# A nanobody against the TonB-like protein of Gallaecimonas pentaromativorans

Target, the TonB-like protein: MKRILLPALLALAGCSEQPEPQACQGLAACAAQMQQRVVSHADWVCHPELAQYLVVVTVRLDRQGQALGLGVSHSSGNSMVDNQSLEAVQQSLPLYEVSSLSDADFAEASEINFTFAGLDR

Starting binder, a nanobody (VHH): QVQLQESGGGLVQAGGSLRLSCVASGRTGSFDLDVWFRQAPGKERKFVAAIAGGVTIYAESVKGRFTISRDNAKNTVHLQMNSLKPEDTAVYYCHSWDEEPNVDYWGKGTQVTVSS

This is the structural model for those sequences.
């Protein structure tokens, strides 16, 4: 089963802007939209003093984008950073973008690794 | 036993380029995540770039100037650093992670010094 590690979004967009709701088409566009929404809830990525940290949160999803499993799969070593990243994924649920995917694309997106990294400016 | 070794650091003039490499030994497969960090003297180590399955992430301070890539045949991760600035001066560390069995590896670091 392939895992998709989604990149962190641009610092300025992720820190100061809410993503506009929009339909996505296909795995790549939907993954990018999910990443943008998820990272927008992770305040810590915008703090320069936290730029040493990196967290991976893994989520398993049903077809409606609800979490069947959720956890920090790569800890930053800082419990506040880990918890805020976990909460950012929780606050983004349901990840409704997956409901628009084909069955083949959903099989690839049913387990997602979200990577949060400090955005040193 | 798995070991990571960085190379390619050195002294370069501002505006110049360097290419760092991180070679993994004691292992034949790719890692789930490969990362570059850097640490300037007296400062905390900071994220620079990451690559997983062809997807890349960059710190804002290096976006557009640095490129991370992976050569799976040589089990090597590269960091191409262009348009170098004095603030890029640091020890650069490679870091690799496997989710299963959830193991981290760190290199020993390579010095990059960018002079004005």
């Amino acid at each position: 089963m392939k895992r998709i590690l989604l990149p962190a979004l641009l610092a300025l967009a992720g820190c100061s802007e809410q993503p506009e709701p929009q339909a996505c088409q296909g795995l790549a566009a939907c993954a990018a939209q999910m990443q943008q929404r998820v990272v927008s809830h992770a305040d810590w990525v915008c703090h320069p003093e936290l730029a040493q940290y990196l967290v991976v949160v893994t989520v398993r999803l049903d077809r409606q984008g609800q979490a069947l499993g959720l956890g920090v799969s790569h800890s930053s070593g800082n419990s506040m950073v880990d918890n805020q990243s976990l909460e950012a994924v929780q606050q983004s649920l349901p990840l409704y973008e997956v409901s628009s995917l084909s069955d083949a694309d959903f099989a690839e997106a049913s387990e997602i690794n979200f990577t949060f990294a400090g955005l040193d400016r | 036993q798995v070991q990571l070794q960085e190379s390619g650091g050195g002294l370069v003039q501002a505006g110049g380029s360097l290419r760092l490499s991180c070679v993994a030994s004691g292992r034949t497969g790719s890692f789930d995540l490969d990362v570059w960090f850097r640490q300037a003297p007296g400062k905390e180590r900071k994220f620079v770039a990451a690559i997983a399955g062809g997807v890349t992430i960059y710190a804002e301070s290096v976006k557009g100037r640095f490129t991370i890539s992976r050569d799976n045949a040589k089990n090597t991760v590269h960091l191409q650093m262009n348009s170098l600035k004095p603030e890029d001066t640091a020890v650069y560390y490679c870091h690799s992670w496997d989710e299963e069995p959830n193991v981290d590896y760190w290199g020993k670091g390579t010095q990059v010094t960018v002079s004005s």

The site on the target comprised a stretch of helix (Ala28, Ala31, Gln35), a strand surface (Leu54, Val56, Thr58, Ser73, His74, Asn113, Thr115, Ala117) and loops (Ala51, Gln52 and Gly118 through Arg121). Residues are numbered sequentially along each chain, without an antibody scheme.

Every structure and every effect on binding here was computed, and none was measured. Each step modified the working design, meaning the best one up to then.

## The binder's CDR loops

The starting nanobody could not be placed reliably on the target, so none of its residues had assignable contacts. Step 1 changed Ala52 to Ile and Tyr58 to Gly, both in CDR2. Predicted affinity decreased. One position gained bulk and the other lost its ring, but no dependable pose emerged to show which mattered.

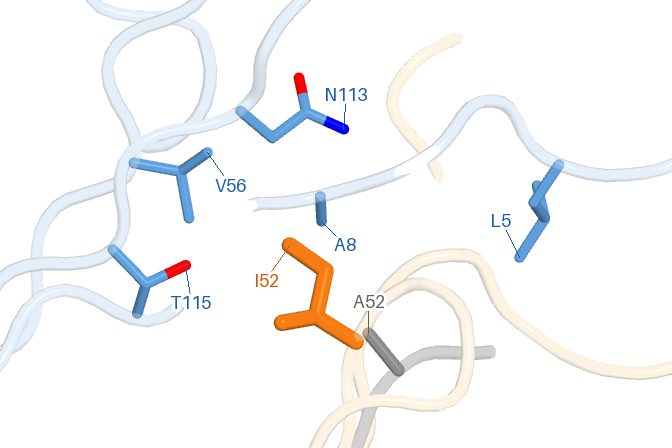
Binder Ala52 to Ile, with the old side chain in gray, the new one in orange and target residues, including Val56, Asn113 and Thr115, in blue. Each close-up shows one of several predicted models, with close polar atoms joined by dashes; some don't hold up in repeat predictions, and the text doesn't count them.

Step 2 combined Val35 to Leu in CDR1 with Val55 to Thr in CDR2. The pair came out behind the start in the prediction. Leucine added length and threonine a hydroxyl, and the placement remained uncertain.

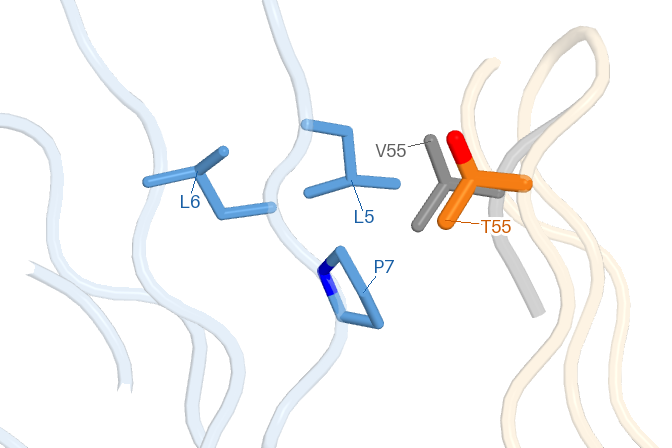
Binder Val55 to Thr, with target Leu5, Leu6 and Pro7.

In step 3, the substitutions were Tyr58 to Phe in CDR2 and Glu99 to Leu in CDR3. This made a poorer predicted binder. Both made the loops more hydrophobic, which was not enough to define an interface.

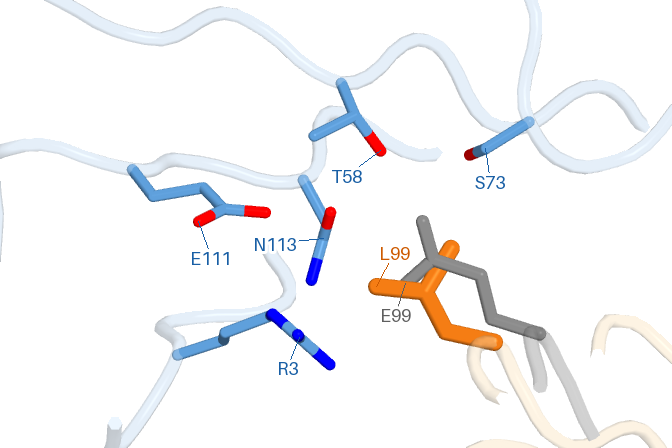
Binder Glu99 to Leu, shown with target Thr58, Ser73 and Asn113.

Step 4 made a single CDR2 substitution, Ala59 to His. The modelled interaction got weaker. A larger, polar ring may have suited the position less than a methyl group, though there were no trustworthy contacts to confirm that.

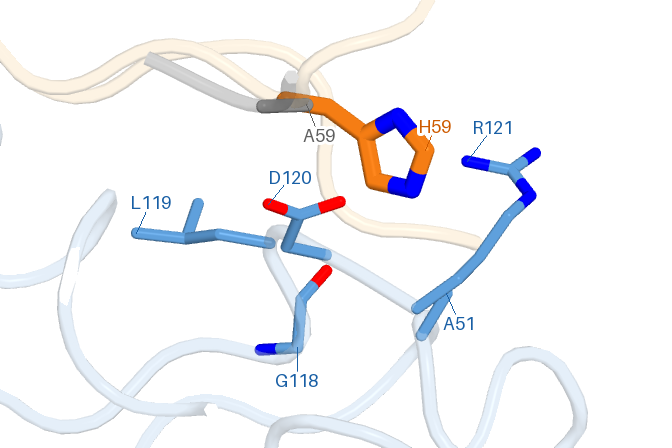
Binder Ala59 to His, with target Ala51, Leu119 and Asp120.

Leu33 to Ile in CDR1 and Asp104 to Asn in CDR3 made up step 5. The variant underperformed the start in silico. Moving a branch point and removing a charge were conservative changes, and the unsettled complex did not explain their cost.

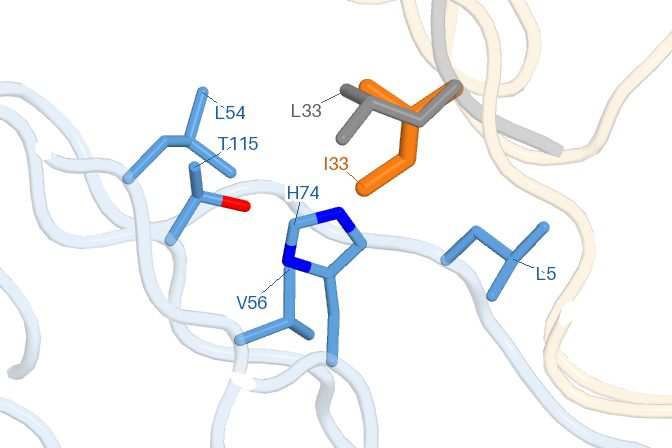
Binder Leu33 to Ile, with target Leu54, Val56 and Thr115.

Step 6 changed Asp32 to Thr in CDR1 and Asn102 to His in CDR3. Predicted affinity fell. With the nanobody still poorly located, the lost charge and the added ring could not be tied to any partner.

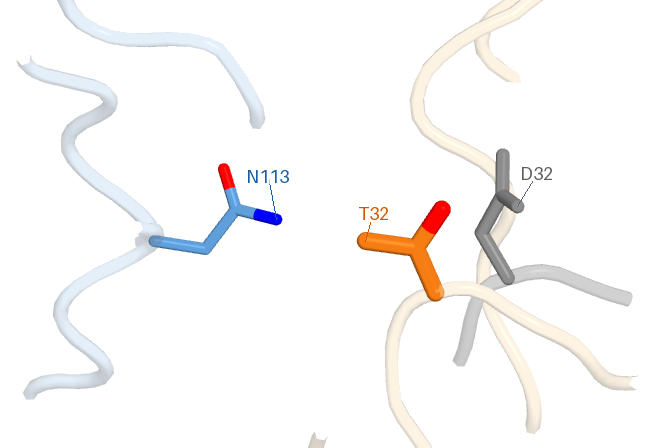
Binder Asp32 to Thr, with target Asn113.

Step 7 paired Asp32 to Phe in CDR1 with Ala50 to Asp in CDR2. The prediction put it behind the start. In effect it added an aromatic ring and moved a negative charge between loops, without yielding a credible binding mode.

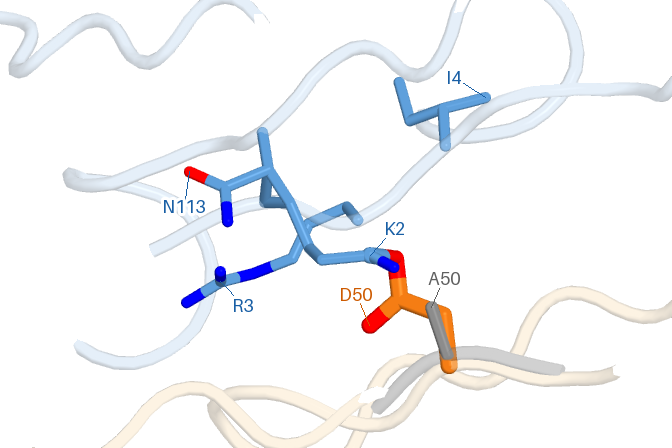
Binder Ala50 to Asp, with the old binder laid onto the new pose and target Lys2, Arg3, Ile4 and Asn113 drawn.

Step 8 introduced Ile57 to Trp in CDR2 and Asp104 to His in CDR3. The result was a weaker modelled interaction. The geometry was too uncertain to say why, and the starting sequence remained the working design.

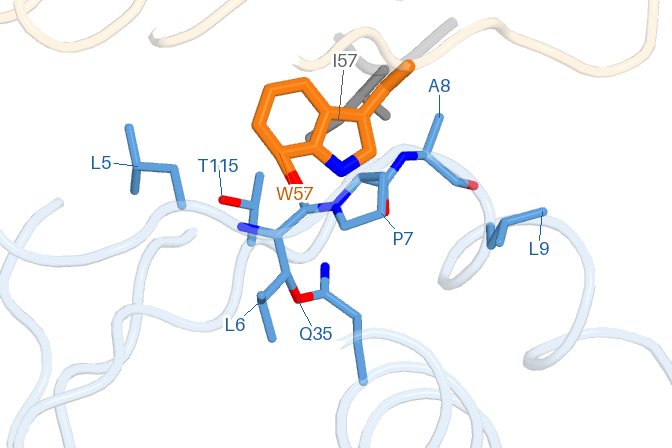
Binder Ile57 to Trp, with target Pro7, Gln35 and Thr115.

## CDR2 and the target surface around it

Step 9 changed Val55 to Phe, at a CDR2 position with no established partner. Predicted affinity increased greatly, and this became the working design. The nanobody now adopted a defined pose, with Phe55 grazing Ala31 on the target helix. A broad ring could plausibly cover the surface over a small alanine where valine could not reach, although so light a contact hardly explained the whole gain.

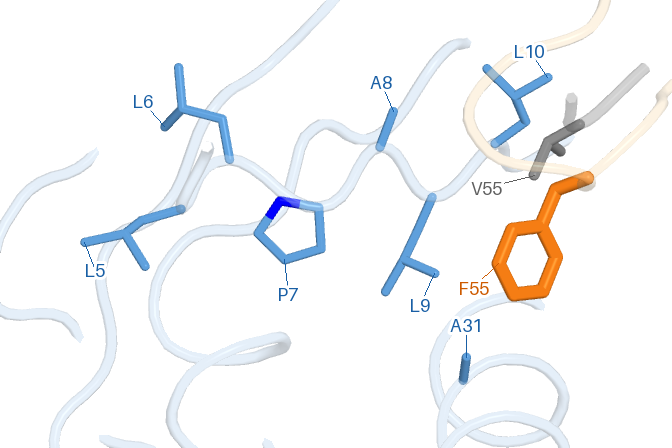
Binder Val55 to Phe, with target Ala31 and Leu5 through Leu10.

Step 10 changed Ala52 to Asp and Ile57 to Leu in CDR2. Ala52 had made no consistent contact, while Ile57 had rested against target Thr115. The variant outperformed the working design in silico, and both substitutions were carried forward. Leu57 stayed against Thr115, and Asp52 just reached target Asn113. Leucine's shape may have fitted the strand better, or aspartate may have suited its polar neighbour, but the two effects were not separated.

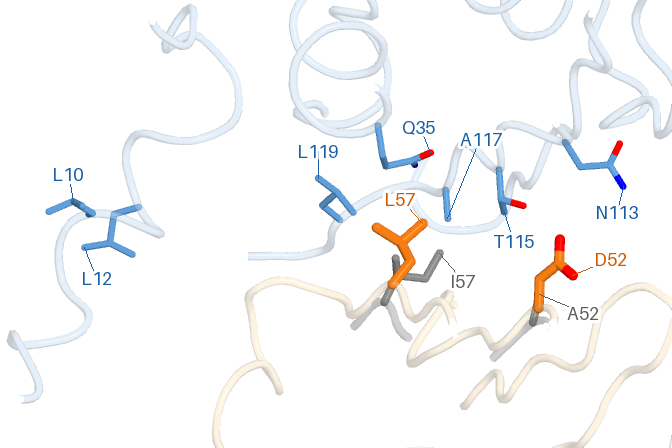
Binder Ile57 to Leu and Ala52 to Asp, with target Asn113, Thr115 and Leu119.

## The target's strand face and helix

Step 11 brought Val35 to Ile in CDR1 and Trp97 to Thr in CDR3. Val35 had sat against target Leu54, and Trp97 had lain across target Val56, Ser73 and His74. The modelled interaction got much weaker, and the defined pose disappeared. Threonine could not cover the area of an indole ring, which made it a likely cause, though isoleucine might also have crowded Leu54.

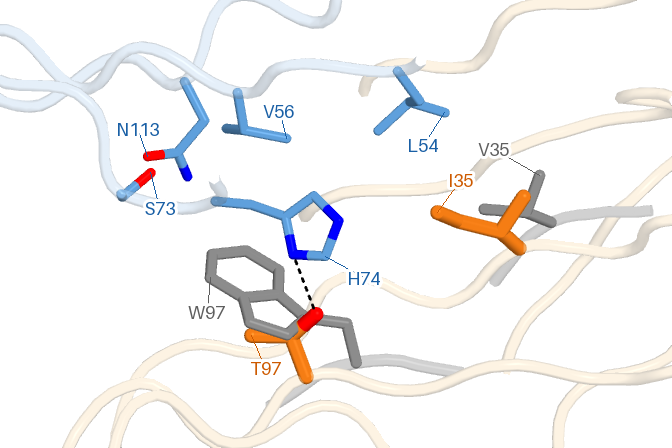
Binder Trp97 to Thr and Val35 to Ile, with target Leu54, Val56, Ser73 and His74.

Step 12 changed binder Phe55 to Tyr, adding a hydroxyl to a ring that in the working design leaned on target Ala31. Predicted affinity was essentially unchanged, so Phe55 stayed. The tyrosine instead brushed target Ile4 and Leu5, suggesting that an aromatic side chain here mattered more than its exact partner.

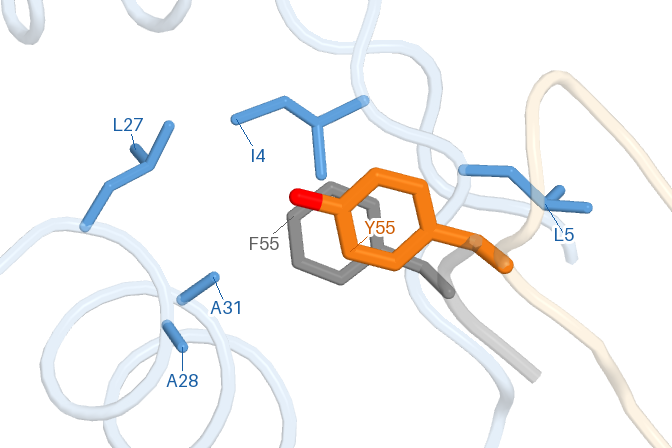
Binder Phe55 to Tyr, with target Ile4, Leu5, Ala28 and Ala31.

In step 13, CDR3 received Trp97 to His and Asp104 to Asn. The tryptophan had covered target Val56, Ser73 and His74, and the aspartate had hydrogen-bonded to that same histidine. This was a far poorer predicted binder, with no reliable placement. A smaller ring probably gave up packing, and a neutral amide may have been a worse partner for His74. Both large losses involving Trp97 pointed to its importance, but neither tested it alone.

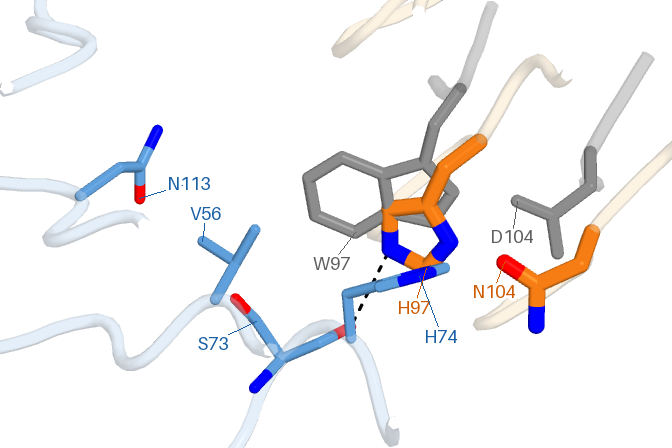
Binder Trp97 to His and Asp104 to Asn, with target Val56, Ser73 and His74.

Step 14 changed Leu33 to Ser in CDR1 and Phe55 to Met in CDR2, replacing side chains that had met target Leu54 and Ala31, respectively. It came out far behind in the prediction, and the complex lost its definition. Small, polar serine may have left Leu54 uncovered, and flexible methionine may have been an inadequate substitute for a flat ring.

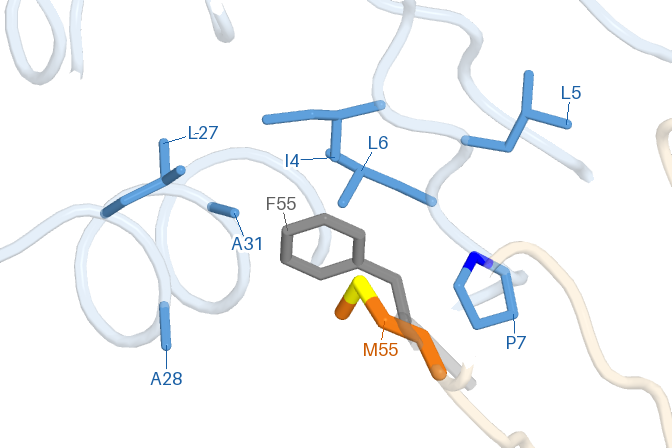
Binder Phe55 to Met, with target Leu27, Ala28 and Ala31.

## CDR2 from the helix to the Leu119 loop, and the base of CDR3

Step 15 changed Tyr58 to Arg in CDR2, where the tyrosine had only skimmed target Leu119. The two designs came out about level in the prediction, and Tyr58 was retained. Arginine made the same marginal contact, so the position probably lay too far toward the rim for a new charge to matter much.

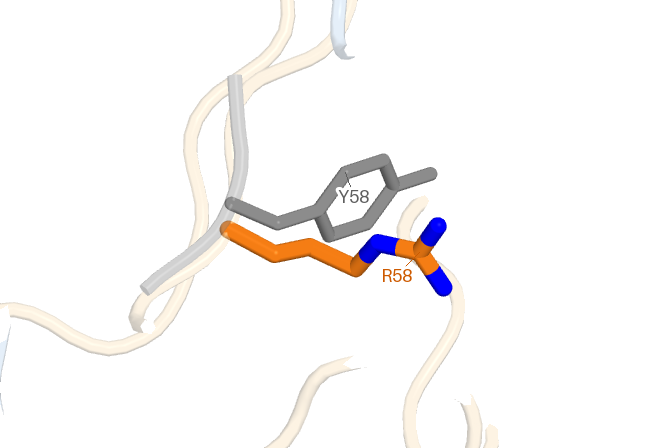
Binder Tyr58 to Arg, with no target residue close enough to draw.

Step 16 changed binder Phe55 to Glu, replacing the ring that lay against target Ala31. Predicted affinity decreased. The contacts shifted toward the target's N-terminal segment: binder Glu55 and Leu57 met target Pro7, and binder Asp52 met target Leu5. Meanwhile, binder Phe37 lost its packing against target Leu54, as did binder Glu99 against target Ser73. A carboxylate was presumably ill suited to the nonpolar helix patch, and the rearrangement seemed to cost contact along the strands.

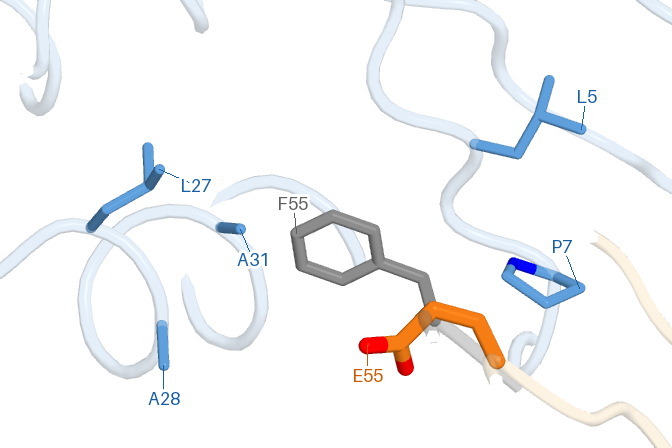
Binder Phe55 to Glu, with target Leu5, Pro7, Ala28 and Ala31.

Step 17 combined Tyr58 to Thr in CDR2 with His95 to Phe in CDR3. The old residues had made only glancing contact with target Leu119 and His74, respectively. The variant was a better predicted binder, and both substitutions were kept. The new side chains touched the same partners just as lightly, so the contacts did not explain the gain. Threonine's preference for strands or better packing within the nanobody by phenylalanine might have contributed.

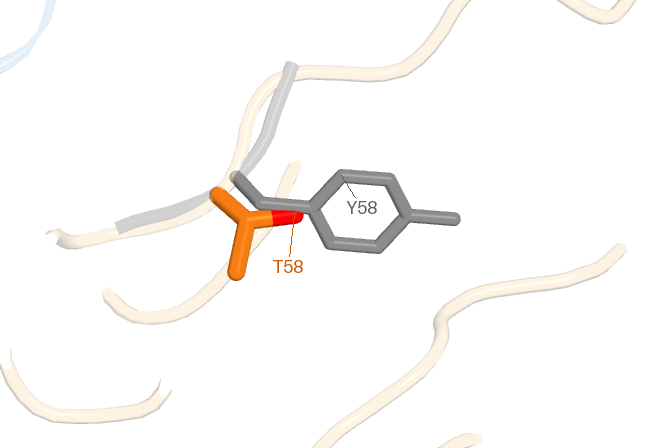
Binder Tyr58 to Thr, with no target residue within drawing distance.

## The interface as a whole

The best design overall came from step 17: QVQLQESGGGLVQAGGSLRLSCVASGRTGSFDLDVWFRQAPGKERKFVAAIDGGFTLTAESVKGRFTISRDNAKNTVHLQMNSLKPEDTAVYYCFSWDEEPNVDYWGKGTQVTVSS

It carried Ala52 to Asp, Val55 to Phe, Ile57 to Leu, Tyr58 to Thr and His95 to Phe. It far outperformed the start in silico, although its interface was predicted with only moderate confidence.

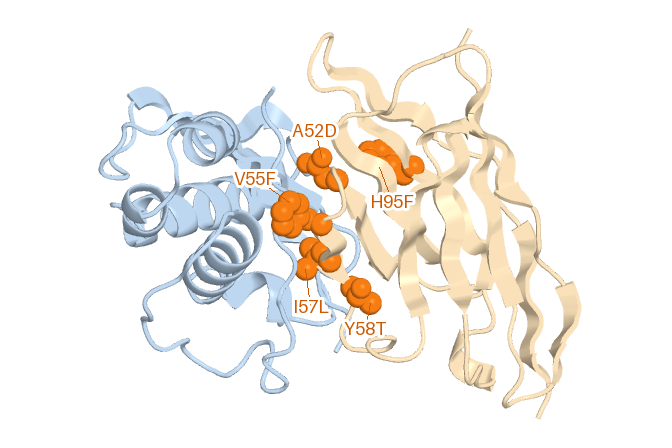
The whole final complex, with the target in pale blue, the binder in pale orange and the side chains that differ from the start as orange spheres.

At the target helix, the predictions favored an aromatic residue at binder position 55, the clearest preference shown by single substitutions. Phenylalanine finished against target Ala28 and Ala31, and tyrosine did about as well, whereas glutamate fell behind and valine far behind.

On the strands, the favored design supplied hydrophobic cover. Binder Leu33 and Val35, with framework Phe37 and Phe47, surrounded target Leu54, while binder Leu57 spanned target Thr115 and Leu119. In CDR3, Trp97 covered target Val56, Ser73 and His74, flanked by Glu99 against Ser73 and Asp104 hydrogen-bonded to His74.

At the target loops, the framework provided polar partners. Binder Arg38 and Lys46 formed salt bridges with target Asp120, which also hydrogen-bonded to binder Ser61. Backbone hydrogen bonds joined binder Phe47 to target Ala51 and binder Glu60 to target Leu119. These framework positions were never varied, so their value was inferred from the structure alone.

Overall, the predictions favored a ring at binder position 55, aliphatic residues at 33, 35 and 57, tryptophan at 97, aspartate at 104 and positive charges facing target Asp120. They argued against a negative charge at 55 and, on the evidence of paired substitutions only, against smaller, more polar residues at 33 and 97.